# Designing a minibinder against an ArsR/SmtB family regulator

A tryptophan stands out at this site, its broad indole ring offering a platform among leucines, isoleucines and charged side chains. It belongs to our target, an ArsR/SmtB family metalloregulator transcription factor from Mesorhizobium sp. INR15. None of these binders has been made or assayed, and every structure and outcome is computed.

Target sequence: MNYARKRIAEIKEDRRKAISRDVSVPKCAAILTALAHPTRLLMMVYLLEGDATVADLLANVGGSRSGLSQHLKEMREIGLIDSRSEGTWRIYFCNSNEARIIVRWLEKLADQGKILQNSFIS

Starting binder, 80 residues: MSDKERLIDALLKAAIEAGADSADEILDQAKDALDALLKAFRAVMRKRRGSSDPEKAEIIDERLENFDEVMEEVEEELDN

Here is the predicted structure of the unmutated complex.
Amino acid sequence: MNYARKRIAEIKEDRRKAISRDVSVPKCAAILTALAHPTRLLMMVYLLEGDATVADLLANVGGSRSGLSQHLKEMREIGLIDSRSEGTWRIYFCNSNEARIIVRWLEKLADQGKILQNSFIS
Amino acid sequence: MSDKERLIDALLKAAIEAGADSADEILDQAKDALDALLKAFRAVMRKRRGSSDPEKAEIIDERLENFDEVMEEVEEELDN
């Protein structure tokens, strides 16, 4: 039996115990669903490199300003990003440690198998 | 815990959180989520590749090949 099948029962039990104890459960599904979007993932890549205005993101990501603004609104609503005011500008930044970790995993997985040196097959 | 194992755990947790119940359903949903996520990441890399810099493009092509290998290994873990 592979790693994933062994883990399912453990994860279900851990989740059941957390809910039973009235402990907050992370929203992994919402974060993964939001990141599985090319435009949003590209926006997150740039935001992890530095805080940005809408103009900065538009220049690097492309598309229409209205489409990008809609992505920003939706990403804020689920907690991936947040913003602050600096004078007349609105500055966006990554606000999800989970999203940061996932993007870094994807980048590591792209780097020539260094990530794959760890065995996960028992 | 390896990064690969952490990615698999996150995908399994997302499937369970979304309501998948049987092991087969959970693995199928986790695989679909992985496919979507890797497709998005490939699109990101291709966009960054589309520049006029041949050296950068070659690096990104190598990274895309690495993703193919990783995708096969991770998908094998999620196969029924």

The binder's first helix lies against target Trp105 and the stretch from Tyr3 to Arg15. Its second reaches target Leu35 through Leu42, and its third meets target Leu109 and Ala110. Replacements always refer to the binder, and each design is compared with the parent, the best design so far.

## Around the ends of the target chain

Problem: Is p.Glu77Phe, in the third helix, a neutral change for predicted binding?

Solution: No, it is predicted to be beneficial, and this design becomes the parent. Glu77 makes backbone-mediated hydrogen bonds with target Asn2 and Tyr3, whereas Phe77 packs against Tyr3. Binder Leu11 and Leu37 also pick up target Leu32 and Ile102, respectively. Nonpolar burial plausibly repays the lost hydrogen bonds.

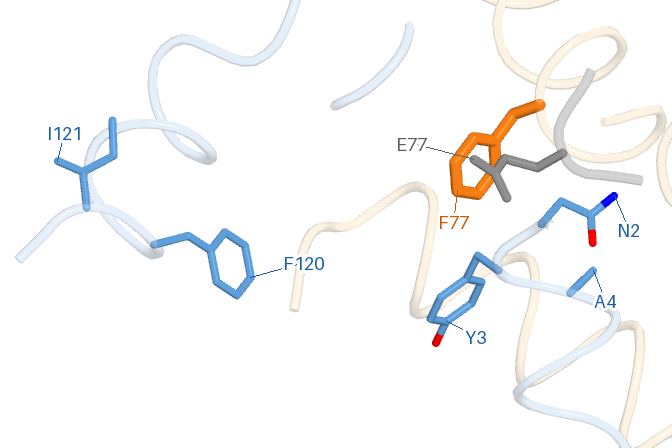
The p.Glu77Phe replacement near target Asn2 and Tyr3, with the old side chain gray, the new one orange and target residues blue. Only one of the repeated predictions is pictured each time, with dashes for its possible hydrogen bonds; the description keeps to bonds found in a majority of the models.

Problem: Is p.Leu12Ile/p.Ala23Glu predicted to bind more strongly?

Solution: No, it appears comparable, and the parent stays. In the first helix, Ile12 touches target Ala4, Ile8 and Ile11, just as leucine does. In the second, Glu23 forms a salt bridge with target Arg5, which alanine only grazes. Water may compete too well for these charges for the pairing to pay.

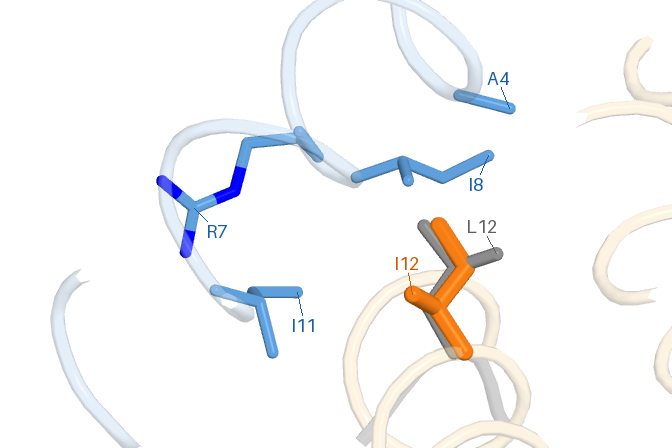
The p.Leu12Ile replacement beside target Ala4, Ile8 and Ile11.

Problem: Does p.Asn66His, in the third helix, make a better predicted binder than the parent?

Solution: No, a far poorer one. Asn66 only brushes target Ala110, while His66 lies against target Gln112 and Gly113 and hydrogen-bonds to the latter's backbone. These added contacts do not explain the loss.

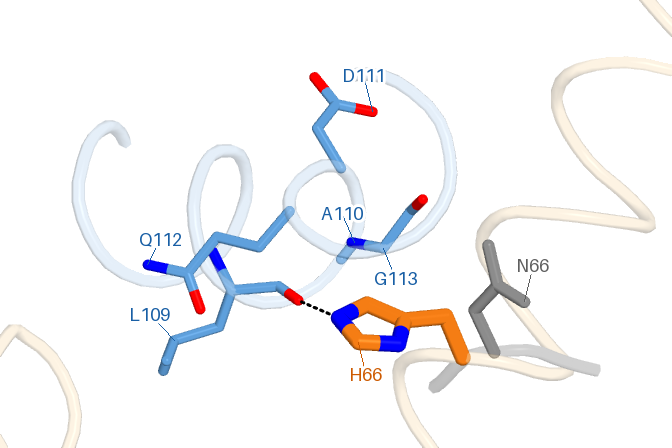
The p.Asn66His replacement near target Ala110, Gln112 and Gly113.

## The second helix and its neighbors

Problem: What about p.Ala40Met: gain, loss or wash?

Solution: A large predicted loss. Ala40 nestles against target Ala36, His37 and Pro38, and with methionine no reliable binding arrangement emerges. A spot that fits a methyl group probably has little room for a long side chain.

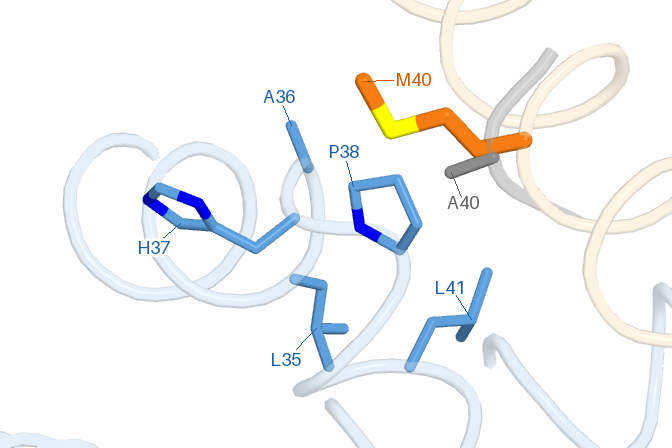
The p.Ala40Met replacement beside target Ala36, His37 and Pro38.

Problem: Does p.Glu5Ser/p.Ala40Leu leave predicted binding unchanged?

Solution: No, it is highly detrimental, and the binder's placement becomes uncertain. Serine shortens a first-helix side chain that rests on target Tyr3, while leucine adds bulk facing target Ala36 to Pro38. Crowding would fit the methionine result, but serine may contribute.

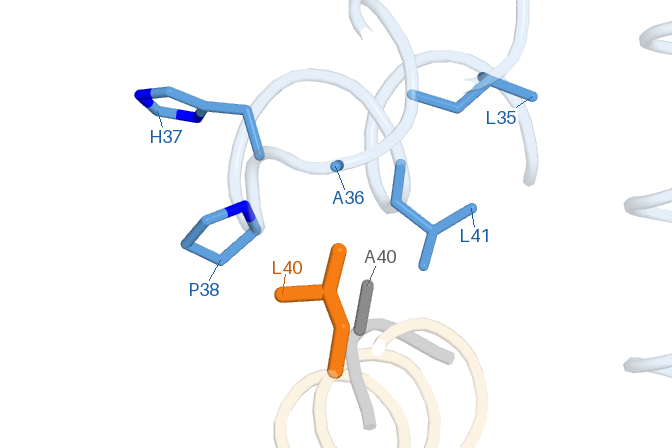
The p.Ala40Leu replacement beside target Ala36, His37 and Pro38.

Problem: Should we expect p.Lys13Ile/p.Phe67Asp to bind more tightly?

Solution: No, it is predicted to bind far more weakly. Ile13 keeps lysine's contact with target Ile11, but Asp67, in the third helix, abandons phenylalanine's packing on target Leu109 and Ala110. Binder Glu17 also loses its hydrogen bond to the target Cys28 backbone. A charge facing a nonpolar patch is the likelier cause, though neither replacement is isolated.

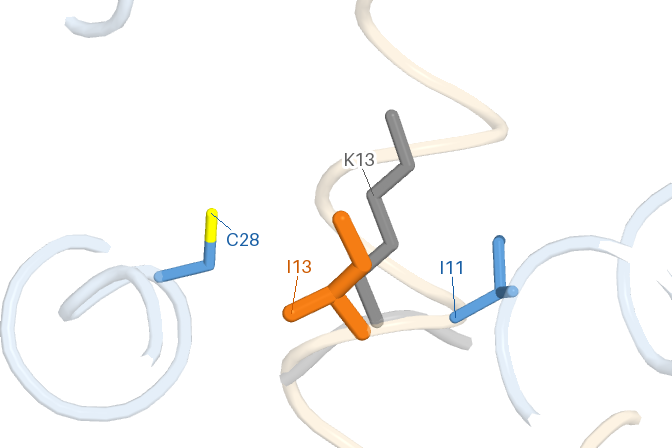
The p.Lys13Ile replacement near target Ile11 and Cys28.

Problem: Is p.Leu37Ala/p.Arg48Gln an improvement on the parent?

Solution: No, it is a much poorer predicted binder, with no dependable placement. In the parent, Leu37 packs against target Leu35, Ile102 and Leu106, while Arg48 rests on target Leu42 and pairs with Glu49. Alanine presumably leaves a cavity and glutamine cannot form the salt bridge, so either could matter.

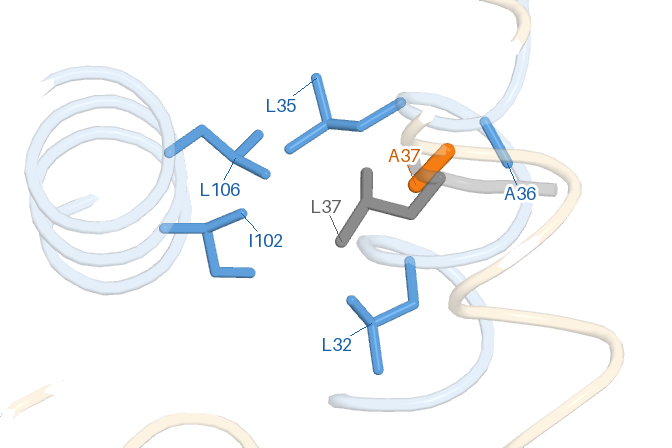
The p.Leu37Ala variant laid onto the parent's pose, near target Leu35, Ile102 and Leu106.

Problem: Is p.Ile16Ser/p.Arg48Tyr a gain, a loss or a wash?

Solution: A large predicted loss, again without a trustworthy model of the complex. Serine removes most of the first-helix side chain that touches target Ile11, and tyrosine removes the charge that pairs with target Glu49. Their separate costs are unknown.

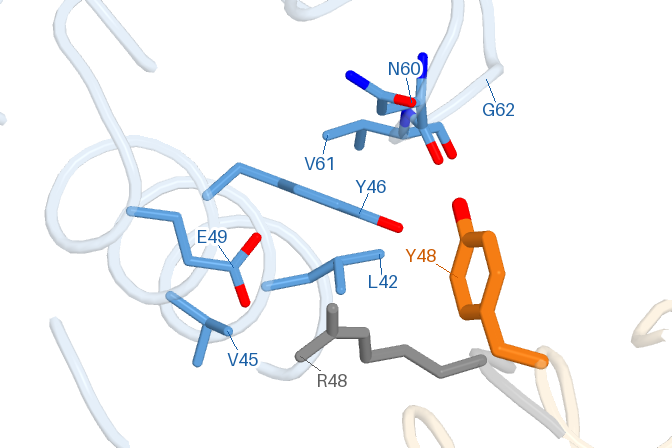
The p.Arg48Tyr variant laid onto the parent's pose, near target Leu42, Val45 and Glu49.

## Nonpolar patches and their charged borders

Problem: Is p.Phe67Leu/p.Asn80Tyr neutral as far as predicted binding goes?

Solution: Yes, roughly neutral, so we keep the parent. Leu67 retains target Ala110 but not Leu109. At the binder's tip, Tyr80 gives up a backbone hydrogen bond to target Asn2 and finds no lasting partner. Set beside the aspartate design, this suggests position 67 needs nonpolar character more than a ring.

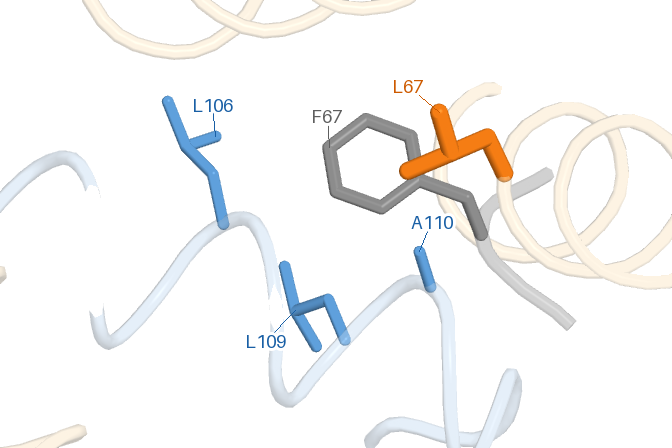
The p.Phe67Leu replacement near target Leu106, Leu109 and Ala110.

Problem: Is p.Asp9Glu/p.Ala23Leu predicted to strengthen binding?

Solution: No, it appears to bind more weakly. Glu9, in the first helix, preserves aspartate's salt bridge with target Arg7 but loses its hydrogen bond to target Tyr3. Leu23, like alanine, hardly reaches target Arg5 and Ile8. The shorter acid may be better placed to serve both partners, though the pair of replacements leaves this unproven.

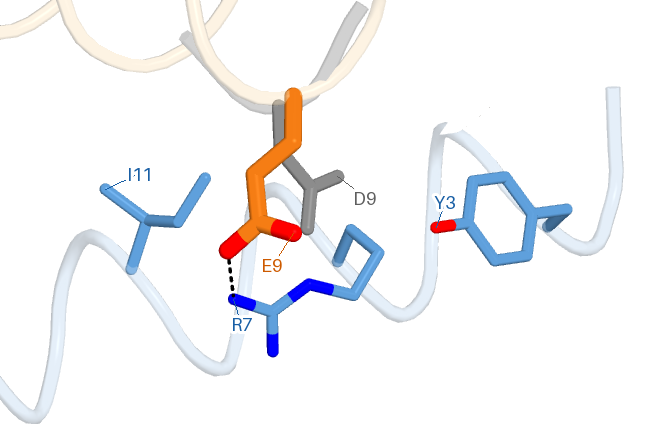
The p.Asp9Glu replacement near target Tyr3 and Arg7.

Problem: Does p.Ala10Leu/p.Lys13Glu, both in the first helix, outdo the parent?

Solution: Yes, it is the better predicted binder and becomes the parent. Ala10 scarcely meets target Leu32, whereas Leu10 reaches target Cys28, Glu98 and Ile102. Glu13 keeps target Ile11 and adds Cys28. Leucine may fill spare space, and an acid may suit this basic stretch of the target, but we cannot divide the credit.

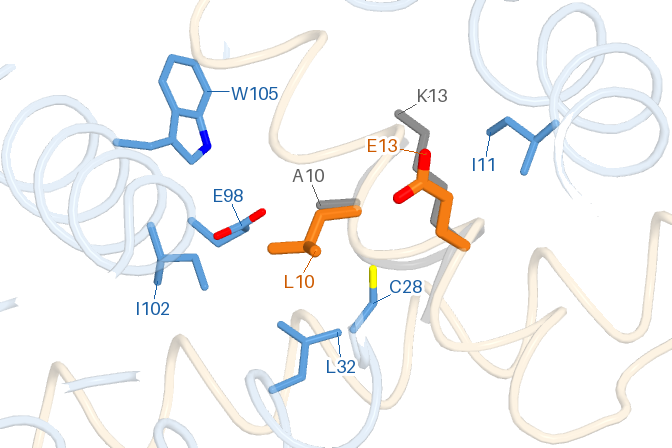
The p.Ala10Leu/p.Lys13Glu replacements near target Ile11, Cys28, Glu98 and Ile102.

Problem: Where does p.Ile16Met/p.Asp79Glu fall: gain, loss or wash?

Solution: A large predicted loss. Met16 adds target Ile8 to isoleucine's partners, Ile11, Lys12 and Arg15. Glu79 just skims target Asn2, where aspartate has no stable contact. Elsewhere, binder Asp3 loses a salt bridge to target Arg104, and binder Leu10 loses target Ile102. The first helix may shift, but the contacts hardly account for so large an effect.

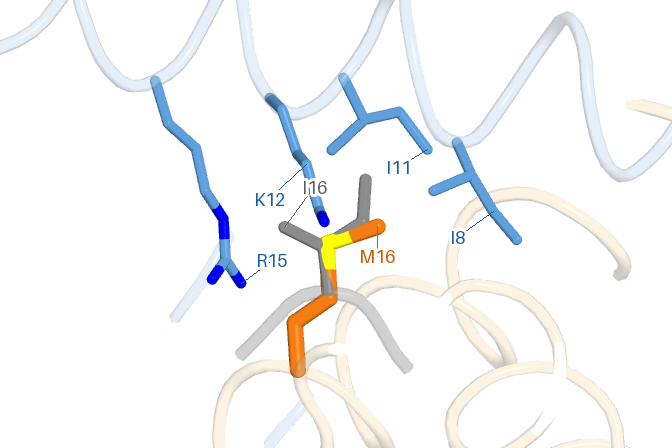
The p.Ile16Met replacement beside target Ile8, Ile11, Lys12 and Arg15.

Problem: Is p.Val44Ile/p.Arg48Tyr, in the second helix, neutral for predicted binding?

Solution: No, it is detrimental. Ile44 adds target Pro38 to valine's contacts with Leu41 and Leu42. Tyr48 rests on target Phe120, giving up arginine's contact with Leu42 and salt bridge with Glu49. Every design lacking Arg48 fares worse, which suggests the charge matters, although each carries a second replacement.

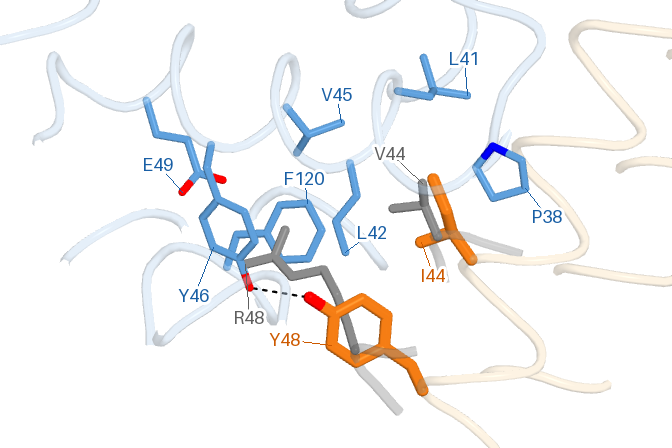
The p.Val44Ile/p.Arg48Tyr replacements near target Pro38, Leu42, Glu49 and Phe120.

## Along the rim of the interface

Problem: Is p.Arg6Leu/p.Arg63Tyr predicted to bind more strongly?

Solution: Yes, and it becomes the parent. In the first helix, Leu6 packs on target Ile101, as arginine does. In the third, Tyr63 keeps target Ala110 and trades a salt bridge with Asp111 for packing on Leu109. Binder Phe77 now meets target Trp105. Uncharged side chains plausibly suit these nonpolar partners, though either replacement could be responsible.

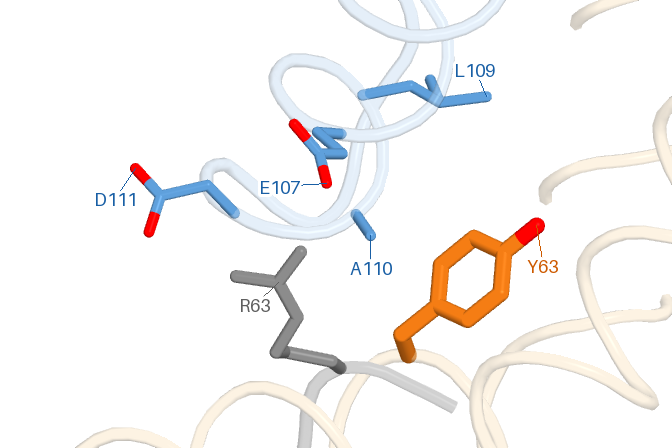
The p.Arg63Tyr replacement near target Leu109, Ala110 and Asp111.

Problem: Is p.Asp21Glu, in the loop after the first helix, better than the parent?

Solution: No, they are predicted to be on par, and the parent stays. Glu21 keeps the backbone hydrogen bond to target Lys12 but loses aspartate's salt bridge with it. That charge pair apparently contributes little.

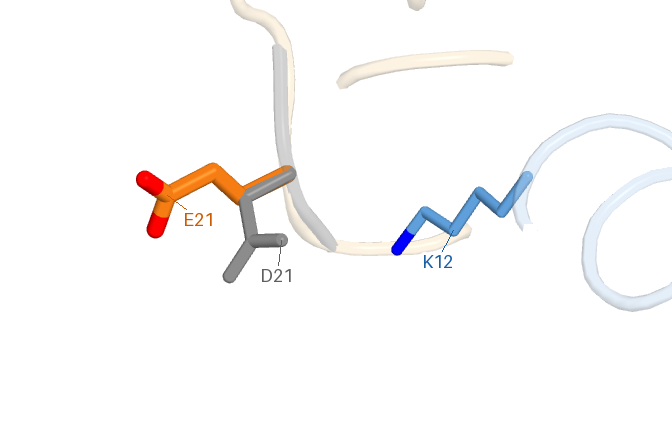
The p.Asp21Glu replacement beside target Lys12.

Problem: On the present parent, is p.Ala40Met a gain, a loss or a wash?

Solution: A large predicted loss. This time methionine is modelled against the same target residues as alanine, Ala36, His37 and Pro38, but neighboring binder Leu37 loses target Leu35 and Ala36. The extra bulk probably props the second helix away from the surface.

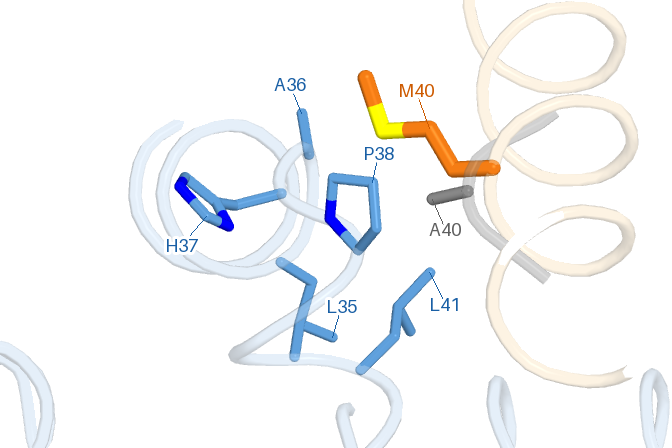
The p.Ala40Met replacement near target Leu35, Ala36, His37 and Pro38.

## What the target asks of a binder

The best design carries p.Arg6Leu/p.Ala10Leu/p.Lys13Glu/p.Arg63Tyr/p.Glu77Phe. It is predicted to bind far better than the starting design, with a confidently modelled interface.

Final sequence: MSDKELLIDLLLEAAIEAGADSADEILDQAKDALDALLKAFRAVMRKRRGSSDPEKAEIIDEYLENFDEVMEEVEEFLDN

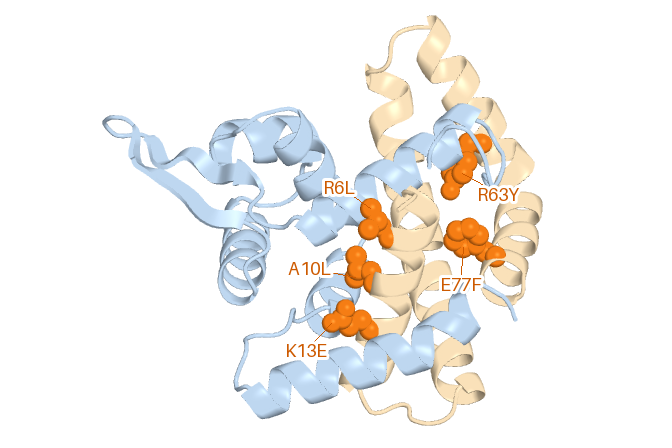
The final complex, with the target pale blue, the binder pale orange and side chains that differ from the start shown as orange spheres.

The predictions favor broad nonpolar coverage. Binder Leu7, Leu34, Leu38, Val74 and Phe77 gather around target Trp105, binder Leu10 and Leu37 share target Leu32 and Ile102, and binder Tyr63 covers target Leu109 and Ala110. They also favor Leu6 against target Ile101, Glu13 beside target Cys28, Ile16 against target Ile11, and a nonpolar residue at binder position 67.

Among polar contacts, they favor keeping binder Asp9 between target Tyr3 and Arg7, and binder Arg48 opposite target Glu49. Most of these preferences come from paired replacements or modelled contacts, so they remain tentative. Salt bridges from binder positions 21 and 23 appear optional.

The clearest things to avoid are histidine at binder position 66 and bulk at position 40, where the predictions favor a small alanine fitted closely against target Ala36, His37 and Pro38.